# Reading a nanobody interface on a cupin barrel

The surface this nanobody covers is mostly β-strand, with a little adjoining loop, and it mixes hydrophobic side chains with charged and polar ones. It belongs to a Cupin 2 conserved barrel domain-containing protein from Chloroflexota. All structures and binding effects here are computed, not measured.

Target sequence: MYDKASSELMIDNNDVRIMIWSFEANQSTGLHKHEYDYVVVPCKTGQLNIITENENMTSDLIIHQPYHRKKGVEHEVVNNGDSFMQFIEIEIKS

Starting nanobody: QVQLVESGGALVQPGGSLRLSCAASGFTFSIGVMRWYRQAPGKEREWVAGIGAFGQDIKYEDSVKGRFTISRDDARNTVYLQMNSLKPEDTAVYYCAKPVLRGYDYRYDYWGQGTQVTVSS

Co-folded model of the target and the binder:
């Protein structure tokens, strides 16, 4: 249904993995489970949909306003909008 | 379309030096991890060195630490491998690589064609 969003690996060491995610319209991360706590730093203000087993939620991202999430979240992140979206994801491996 | 073109491989005597280059195109070079691998005859391809976005997060395989230096010139979309104190066991085809993820379900490396380094007296 959705095309795959693209990502670029920026840093991957024993302490952190940092990548940048880019979403054209109708692109998705695919369903995934986070093995580590992570921080998201939006590169653009806009919206993405967060899809879990039970819900489809709209998440508002505000440029340069980061947020933190605990490991164990299982979801799919989708751009249902009509404009490009982008964020940096920092996984904390400790 | 991602393209990686290695150059600089040559025949050198033990103790010599070479600088390999990898010219890259088709992606935003400065934000991507770049890696060097090598493959000796009859052996599996092995990781040699890596360099992260903007020249951060430089790493080396143990046997080349102190002898090899990875670097990048983001203005020219080029990654380098300076190889000093070369030994016969460094003889291999050297490849640069760019790891790519598509969502979380797929990882694919783009590879160059390789450049031959031969260290013998």
């Amino acid at each position: 249904m959705y095309d795959k969003a693209s990502s670029e690996l920026m840093i991957d060491n024993n302490d952190v993995r940092i990548m940048i995610w880019s979403f054209e319209a109708n692109q998705s991360t695919g369903l995934h489970k986070h093995e580590y706590d992570y921080v998201v730093v939006p590169c653009k203000t806009g919206q993405l949909n967060i899809i879990t087993e039970n819900e489809n939620m709209t998440s508002d991202l505000i440029i340069h306003q980061p947020y933190h999430r605990k490991k164990g979240v299982e979801h799919e992140v989708v751009n249902n909008g009509d404009s490009f979206m982008q964020f940096i994801e920092i996984e904390i491996k400790s | 379309q991602v393209q990686l073109v290695e150059s600089g491989g040559a025949l050198v005597q033990p103790g010599g030096s070479l600088r390999l280059s990898c010219a890259a195109s088709g992606f935003t070079f400065s934000i991507g991890v770049m890696r060097w691998y090598r493959q000796a005859p009859g052996k599996e391809r092995e990781w040699v060195a890596g360099i992260g976005a903007f020249g951060q997060d430089i790493k080396y395989e143990d046997s080349v630490k102190g002898r090899f230096t990875i670097s990048r010139d983001d203005a020219r979309n080029t990654v380098y491998l300076q190889m000093n104190s070369l030994k016969p066991e460094d003889t291999a085809v050297y490849y640069c690589a760019k790891p790519v993820l598509r969502g979380y379900d797929y990882r694919y490396d783009y590879w160059g064609q390789g450049t031959q380094v031969t260290v013998s007296s």

Numbering runs sequentially along each chain, without an antibody scheme. At the start, binder Val33 in CDR1 and Ala53 in CDR2 form backbone hydrogen bonds with target Leu9 and Met10, respectively. In CDR3, Lys98 makes a salt bridge with target Glu8, while Tyr104 lies against target Met19, Trp21, Thr29 and His32. Each step makes a swap in the incumbent, the best design so far, and is compared with it.

## 1. Tyrosine in place of Asp57

Binder Asp57, in CDR2, rests against target Ile11 and Asn13 and hydrogen-bonds to Asn13 and the backbone of Asp12. Tyrosine here is predicted to impair binding, so aspartate stays. The variant has no reliable pose, but a bulky ring probably cannot reproduce the close polar contacts of a short carboxylate.

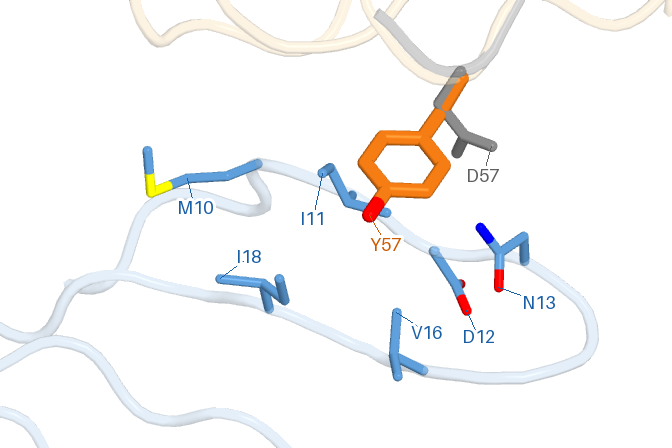
Tyrosine (orange) in place of binder Asp57 (gray), laid onto the earlier pose, with target residues including Ile11, Asp12 and Asn13 in blue. Here and below, any dashes link polar atoms that lie close in one sampled model; a bond that most other predictions lack is treated as absent in the text.

## 2. Proline in place of Arg102

Arg102 in the binder's CDR3 only grazes target Lys4 and Ala5. The proline variant ranks lower and is dropped. Its placement is uncertain, and such faint contacts hardly explain the loss. Proline restricts the backbone and removes its amide hydrogen, which may distort the loop.

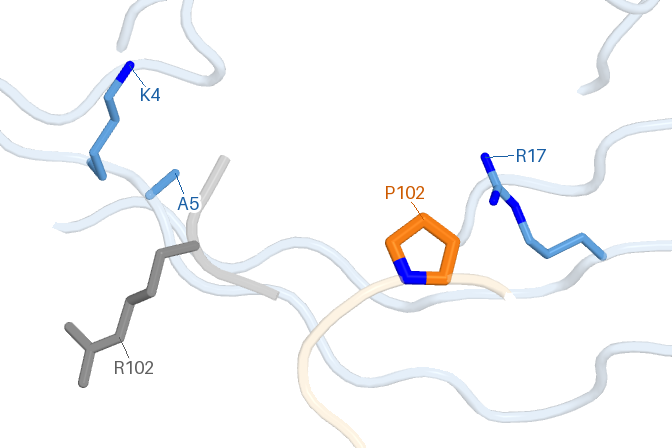
Proline in place of binder Arg102, laid onto the earlier pose near target Lys4, Ala5 and Arg17.

## 3. Glycine in place of Asp105

Binder Asp105, also in CDR3, makes marginal contact with target Lys4 and Leu31. With glycine, the design ranks about level, and the incumbent is kept.

Glycine has no consistent target partner. Elsewhere, binder Val33 gains contact with target Ile11, binder Pro99 meets target Leu9, and binder Arg35 forms a salt bridge with target Asp12. Meanwhile, binder Asp57, Leu101 and Gly103 lose their hydrogen bonds to the target backbone. These changes may roughly cancel.

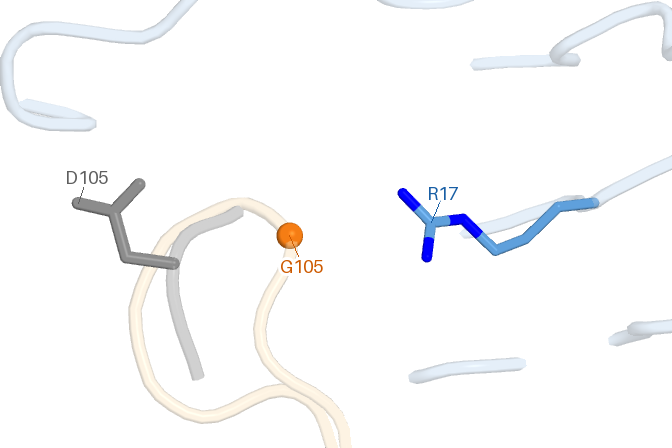
Glycine in place of binder Asp105, with the old binder laid onto the new pose and target Arg17 drawn.

## 4. Leucine in place of Ala53

In CDR2, binder Ala53 sits against target Met10, and their backbones share a hydrogen bond. Leucine comes out behind in the prediction and is not kept. No dependable pose emerges, though a larger side chain could plausibly push the paired backbones apart.

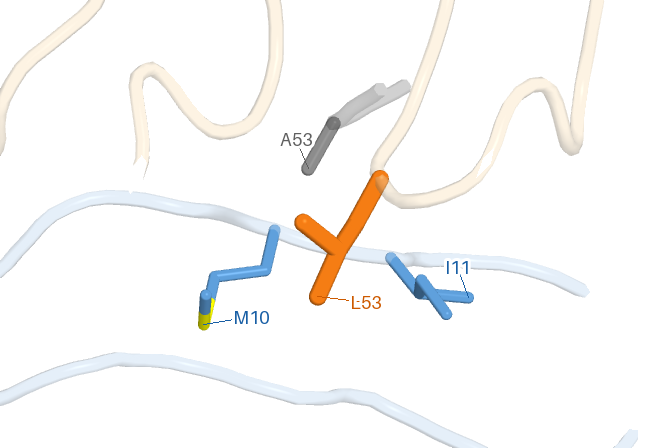
Leucine in place of binder Ala53, beside target Met10 and Ile11.

## 5. Alanine in place of Gly32

Gly32 in the binder's CDR1 just brushes target Glu8 and Leu9. This swap is predicted to improve binding, and the Ala32 design becomes the incumbent.

Alanine packs against target Glu8, and binder Pro99 settles onto target Leu9, although binder Asp57, Leu101 and Gly103 lose their hydrogen bonds to the target backbone. Those surrounding changes also appeared in step 3 without a net benefit. The likelier cause is therefore the methyl group, which may fill a small gap and steady the backbone beside binder Val33.

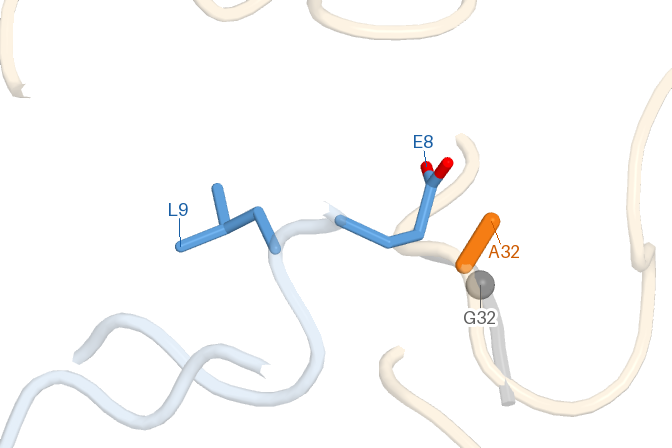
Alanine in place of binder Gly32, beside target Glu8 and Leu9.

## 6. Aspartate in place of Tyr106

In the incumbent's CDR3, Tyr106 lies against target Leu9 and Arg17. The aspartate variant scores far below the incumbent and is discarded. It cannot be placed with confidence. Pairing an acid with that arginine looks attractive on paper, but aspartate is probably too short and polar to replace a ring covering a leucine.

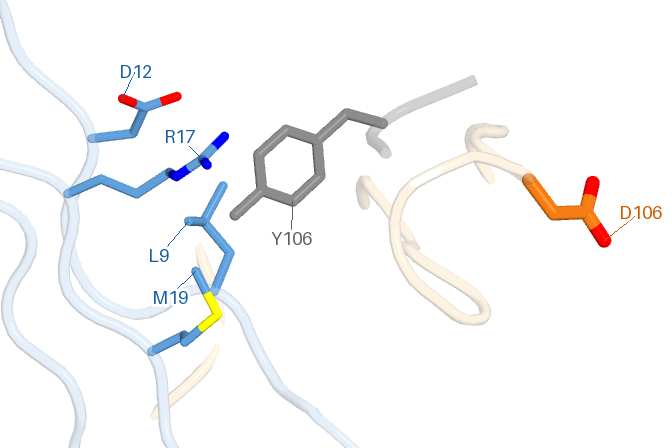
Aspartate in place of binder Tyr106, laid onto the earlier pose among target Leu9, Asp12, Arg17 and Met19.

## 7. Methionine in place of Phe54

Binder Phe54, in CDR2, has only a glancing contact with target Met10. Methionine underperforms badly in silico, so phenylalanine remains. There is no trustworthy pose, and the old contact does not explain so large a drop. The rigid ring may help shape CDR2.

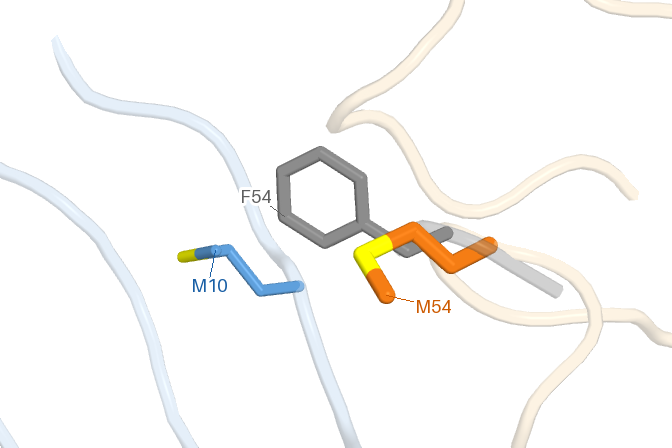
Methionine in place of binder Phe54, near target Met10.

## 8. Asparagine in place of Asp57

Binder Asp57 still touches target Ile11 and Asn13 and hydrogen-bonds to the latter. Asparagine ranks far lower, leaving the incumbent unchanged. The prediction settles on no clear pose. Since the two side chains are nearly the same size, the likely issue is the lost charge or the exchange of a hydrogen-bond acceptor for a donor.

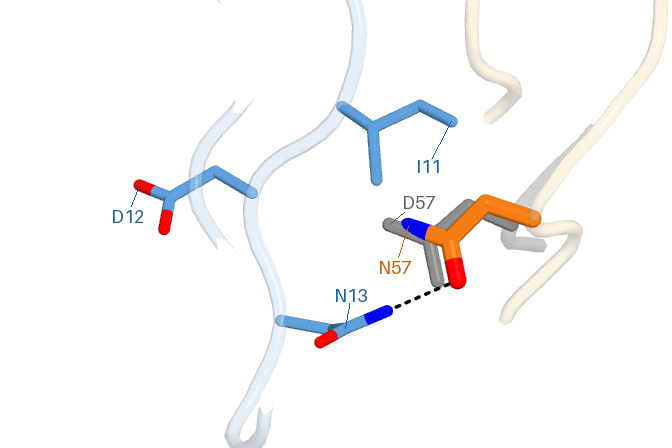
Asparagine in place of binder Asp57, with target Ile11, Asp12 and Asn13.

## 9. Histidine in place of Asp57

This swap replaces the same CDR2 aspartate, facing target Ile11 and Asn13. Histidine is predicted to impair binding severely and is set aside. Without a credible pose the reason is an inference: imidazole can form hydrogen bonds, but like tyrosine and asparagine it lacks the negative charge.

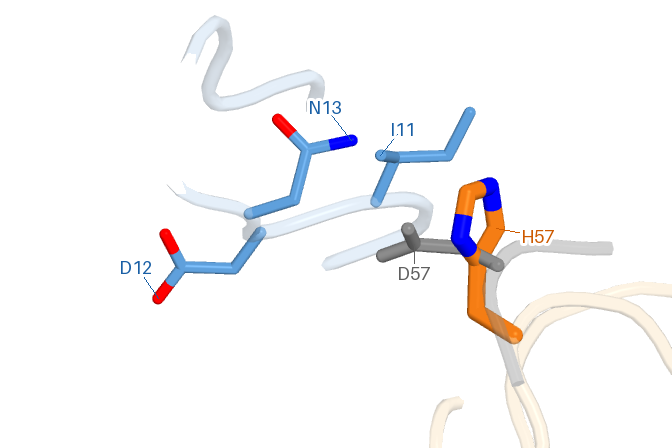
Histidine in place of binder Asp57, with target Ile11, Asp12 and Asn13.

## 10. Valine in place of Ala53

Binder Ala53 retains its packing and backbone hydrogen bond with target Met10. Valine comes out far behind in the prediction, and alanine stays. The variant's geometry is unresolved. Valine branches right beside the backbone, so it may crowd a spot where the chains approach closely.

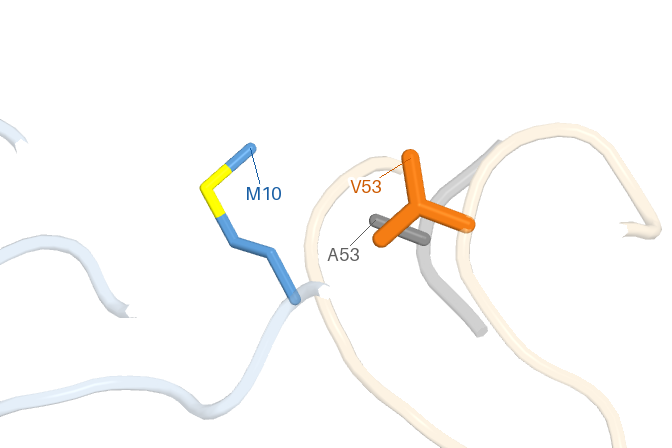
Valine in place of binder Ala53, next to target Met10.

## 11. Lysine in place of Tyr106

Here the binder gives up the CDR3 ring that contacts target Leu9 and Arg17. The variant scores below the incumbent and is not carried forward. It has no convincing pose. Lysine might be repelled by the arginine, but both charges have now fared worse here, which points to the missing aromatic surface as the shared cause.

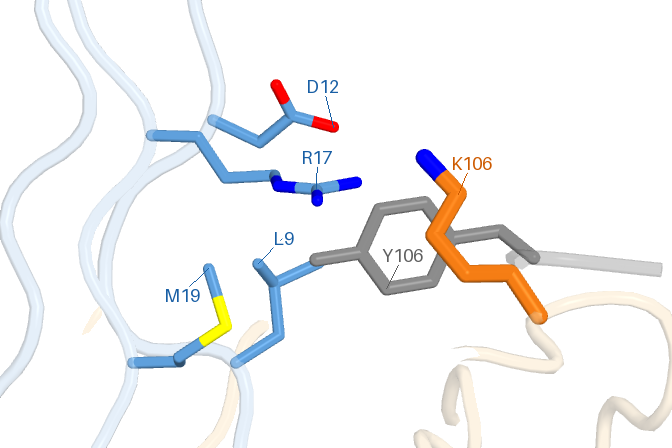
Lysine in place of binder Tyr106, among target Leu9, Asp12, Arg17 and Met19.

## 12. Asparagine in place of Ile31

Ile31 in the incumbent's CDR1 leans on target Glu8. Asparagine leaves predicted binding essentially unchanged, so the swap is not adopted.

The new side chain keeps that contact and reaches target Ile20. Binder Phe54 also packs against target Met10, and binder Tyr104 gains a backbone hydrogen bond with target Arg17. The added contacts bring no net advantage, but the position evidently tolerates a polar residue.

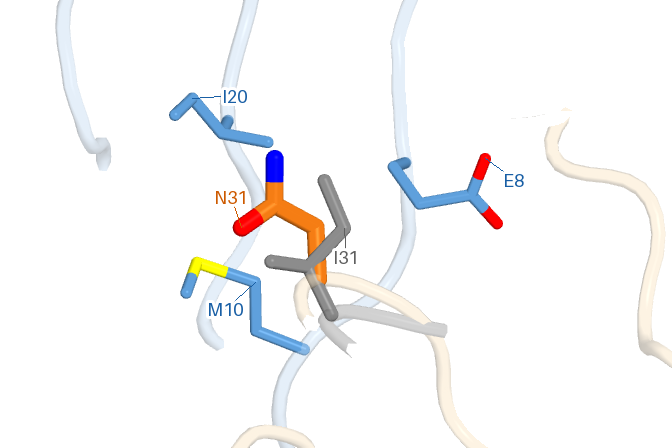
Asparagine in place of binder Ile31, near target Glu8, Met10 and Ile20.

## 13. Tyrosine in place of Ile31

The swap again removes the binder isoleucine resting on target Glu8. Tyrosine outperforms it in silico, and Tyr31 joins Ala32 in the incumbent.

The ring contacts target Glu8 and Ile20. Asparagine reached the same partners without benefit, so the nature of the contact probably matters: a broad aromatic face can cover more of a hydrophobic isoleucine than a small amide can.

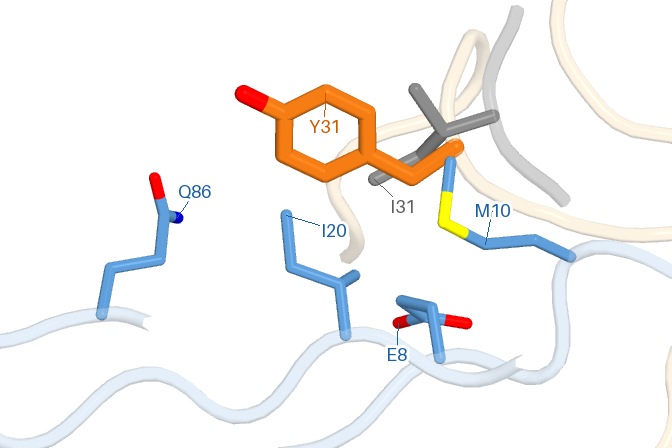
Tyrosine in place of binder Ile31, with target Glu8, Met10, Ile20 and Gln86.

## 14. Leucine in place of Ala53

With Tyr31 and Ala32 installed, binder Ala53 still lies against target Met10 and bonds to its backbone. Leucine ranks far lower in this background and is rejected. Again no firm pose results. The CDR1 swaps apparently make no extra room at this CDR2 position.

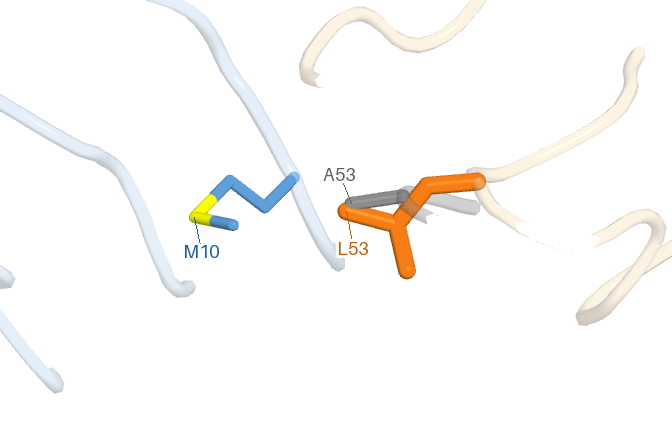
Leucine in place of binder Ala53, beside target Met10.

## 15. Asparagine in place of Asp57

In the current incumbent, Asp57 keeps its contacts with target Ile11 and Asn13, including the hydrogen bond to Asn13. The amide variant scores far below it, so aspartate is retained. No reliable complex is predicted. The agreement with step 8 supports the inference that the carboxylate itself matters.

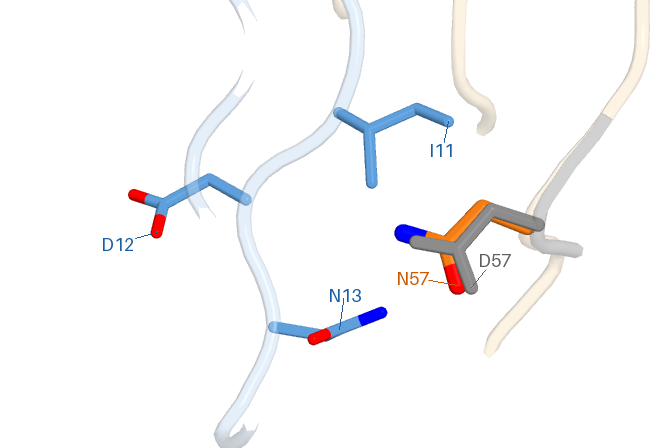
Asparagine in place of binder Asp57, facing target Ile11, Asp12 and Asn13.

## 16. Methionine in place of Leu101

Binder Leu101, in CDR3, now only skims target Ser7. Methionine is predicted to improve binding greatly, and this variant becomes the incumbent.

Met101 packs against target Leu9 and Met19. Binder Gly103 gains a backbone hydrogen bond with target Ser7, and the contact between binder Ala32 and target Glu8 shows up again. Longer and unbranched, methionine can probably bend into a hydrophobic patch that leucine was reaching poorly.

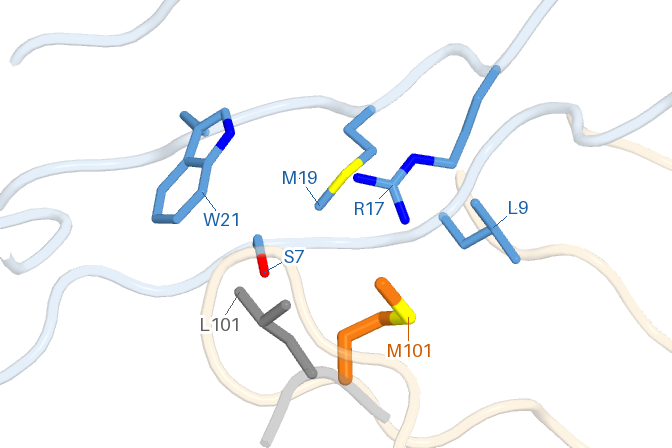
Methionine in place of binder Leu101, among target Ser7, Leu9, Arg17, Met19 and Trp21.

## What this target wants from a binder

The best design overall carries Tyr31, Ala32 and Met101. It ranks far higher than the start, and its predicted interface is moderately confident.

Final nanobody: QVQLVESGGALVQPGGSLRLSCAASGFTFSYAVMRWYRQAPGKEREWVAGIGAFGQDIKYEDSVKGRFTISRDDARNTVYLQMNSLKPEDTAVYYCAKPVMRGYDYRYDYWGQGTQVTVSS

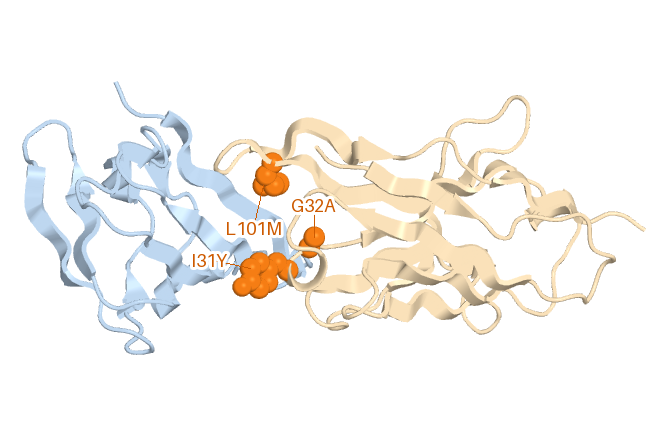
The whole final complex, with the target pale blue, the binder pale orange and the side chains that differ from the start as orange spheres.

The predictions favor a binder that pairs its backbone with the target strand at Leu9 and Met10, here through binder Val33 and Ala53, and surrounds that pairing with nonpolar contacts. The preferred binder residues are tyrosine at 31 over target Ile20, alanine at 32 against target Glu8, phenylalanine at 54 beside target Met10, and a flexible methionine at 101 across target Leu9 and Met19.

Among the polar contacts, the predictions favor aspartate at binder position 57, hydrogen-bonded to target Asn13. Binder Lys98 pairs with target Glu8, and binder Lys59 bonds to the backbone of target Asp12. Binder Tyr104 nestles among target Trp21, His32, His34 and Glu89, hydrogen-bonding to His32 and Glu89. These lysines and Tyr104 were never varied, so their importance rests on the modelled structure alone.

The swaps to avoid in the binder, by these predictions, are larger branched residues at 53, uncharged replacements at 57, methionine at 54, proline at 102 and charged substitutes for Tyr106. A light contact is no guarantee that a position is free to change.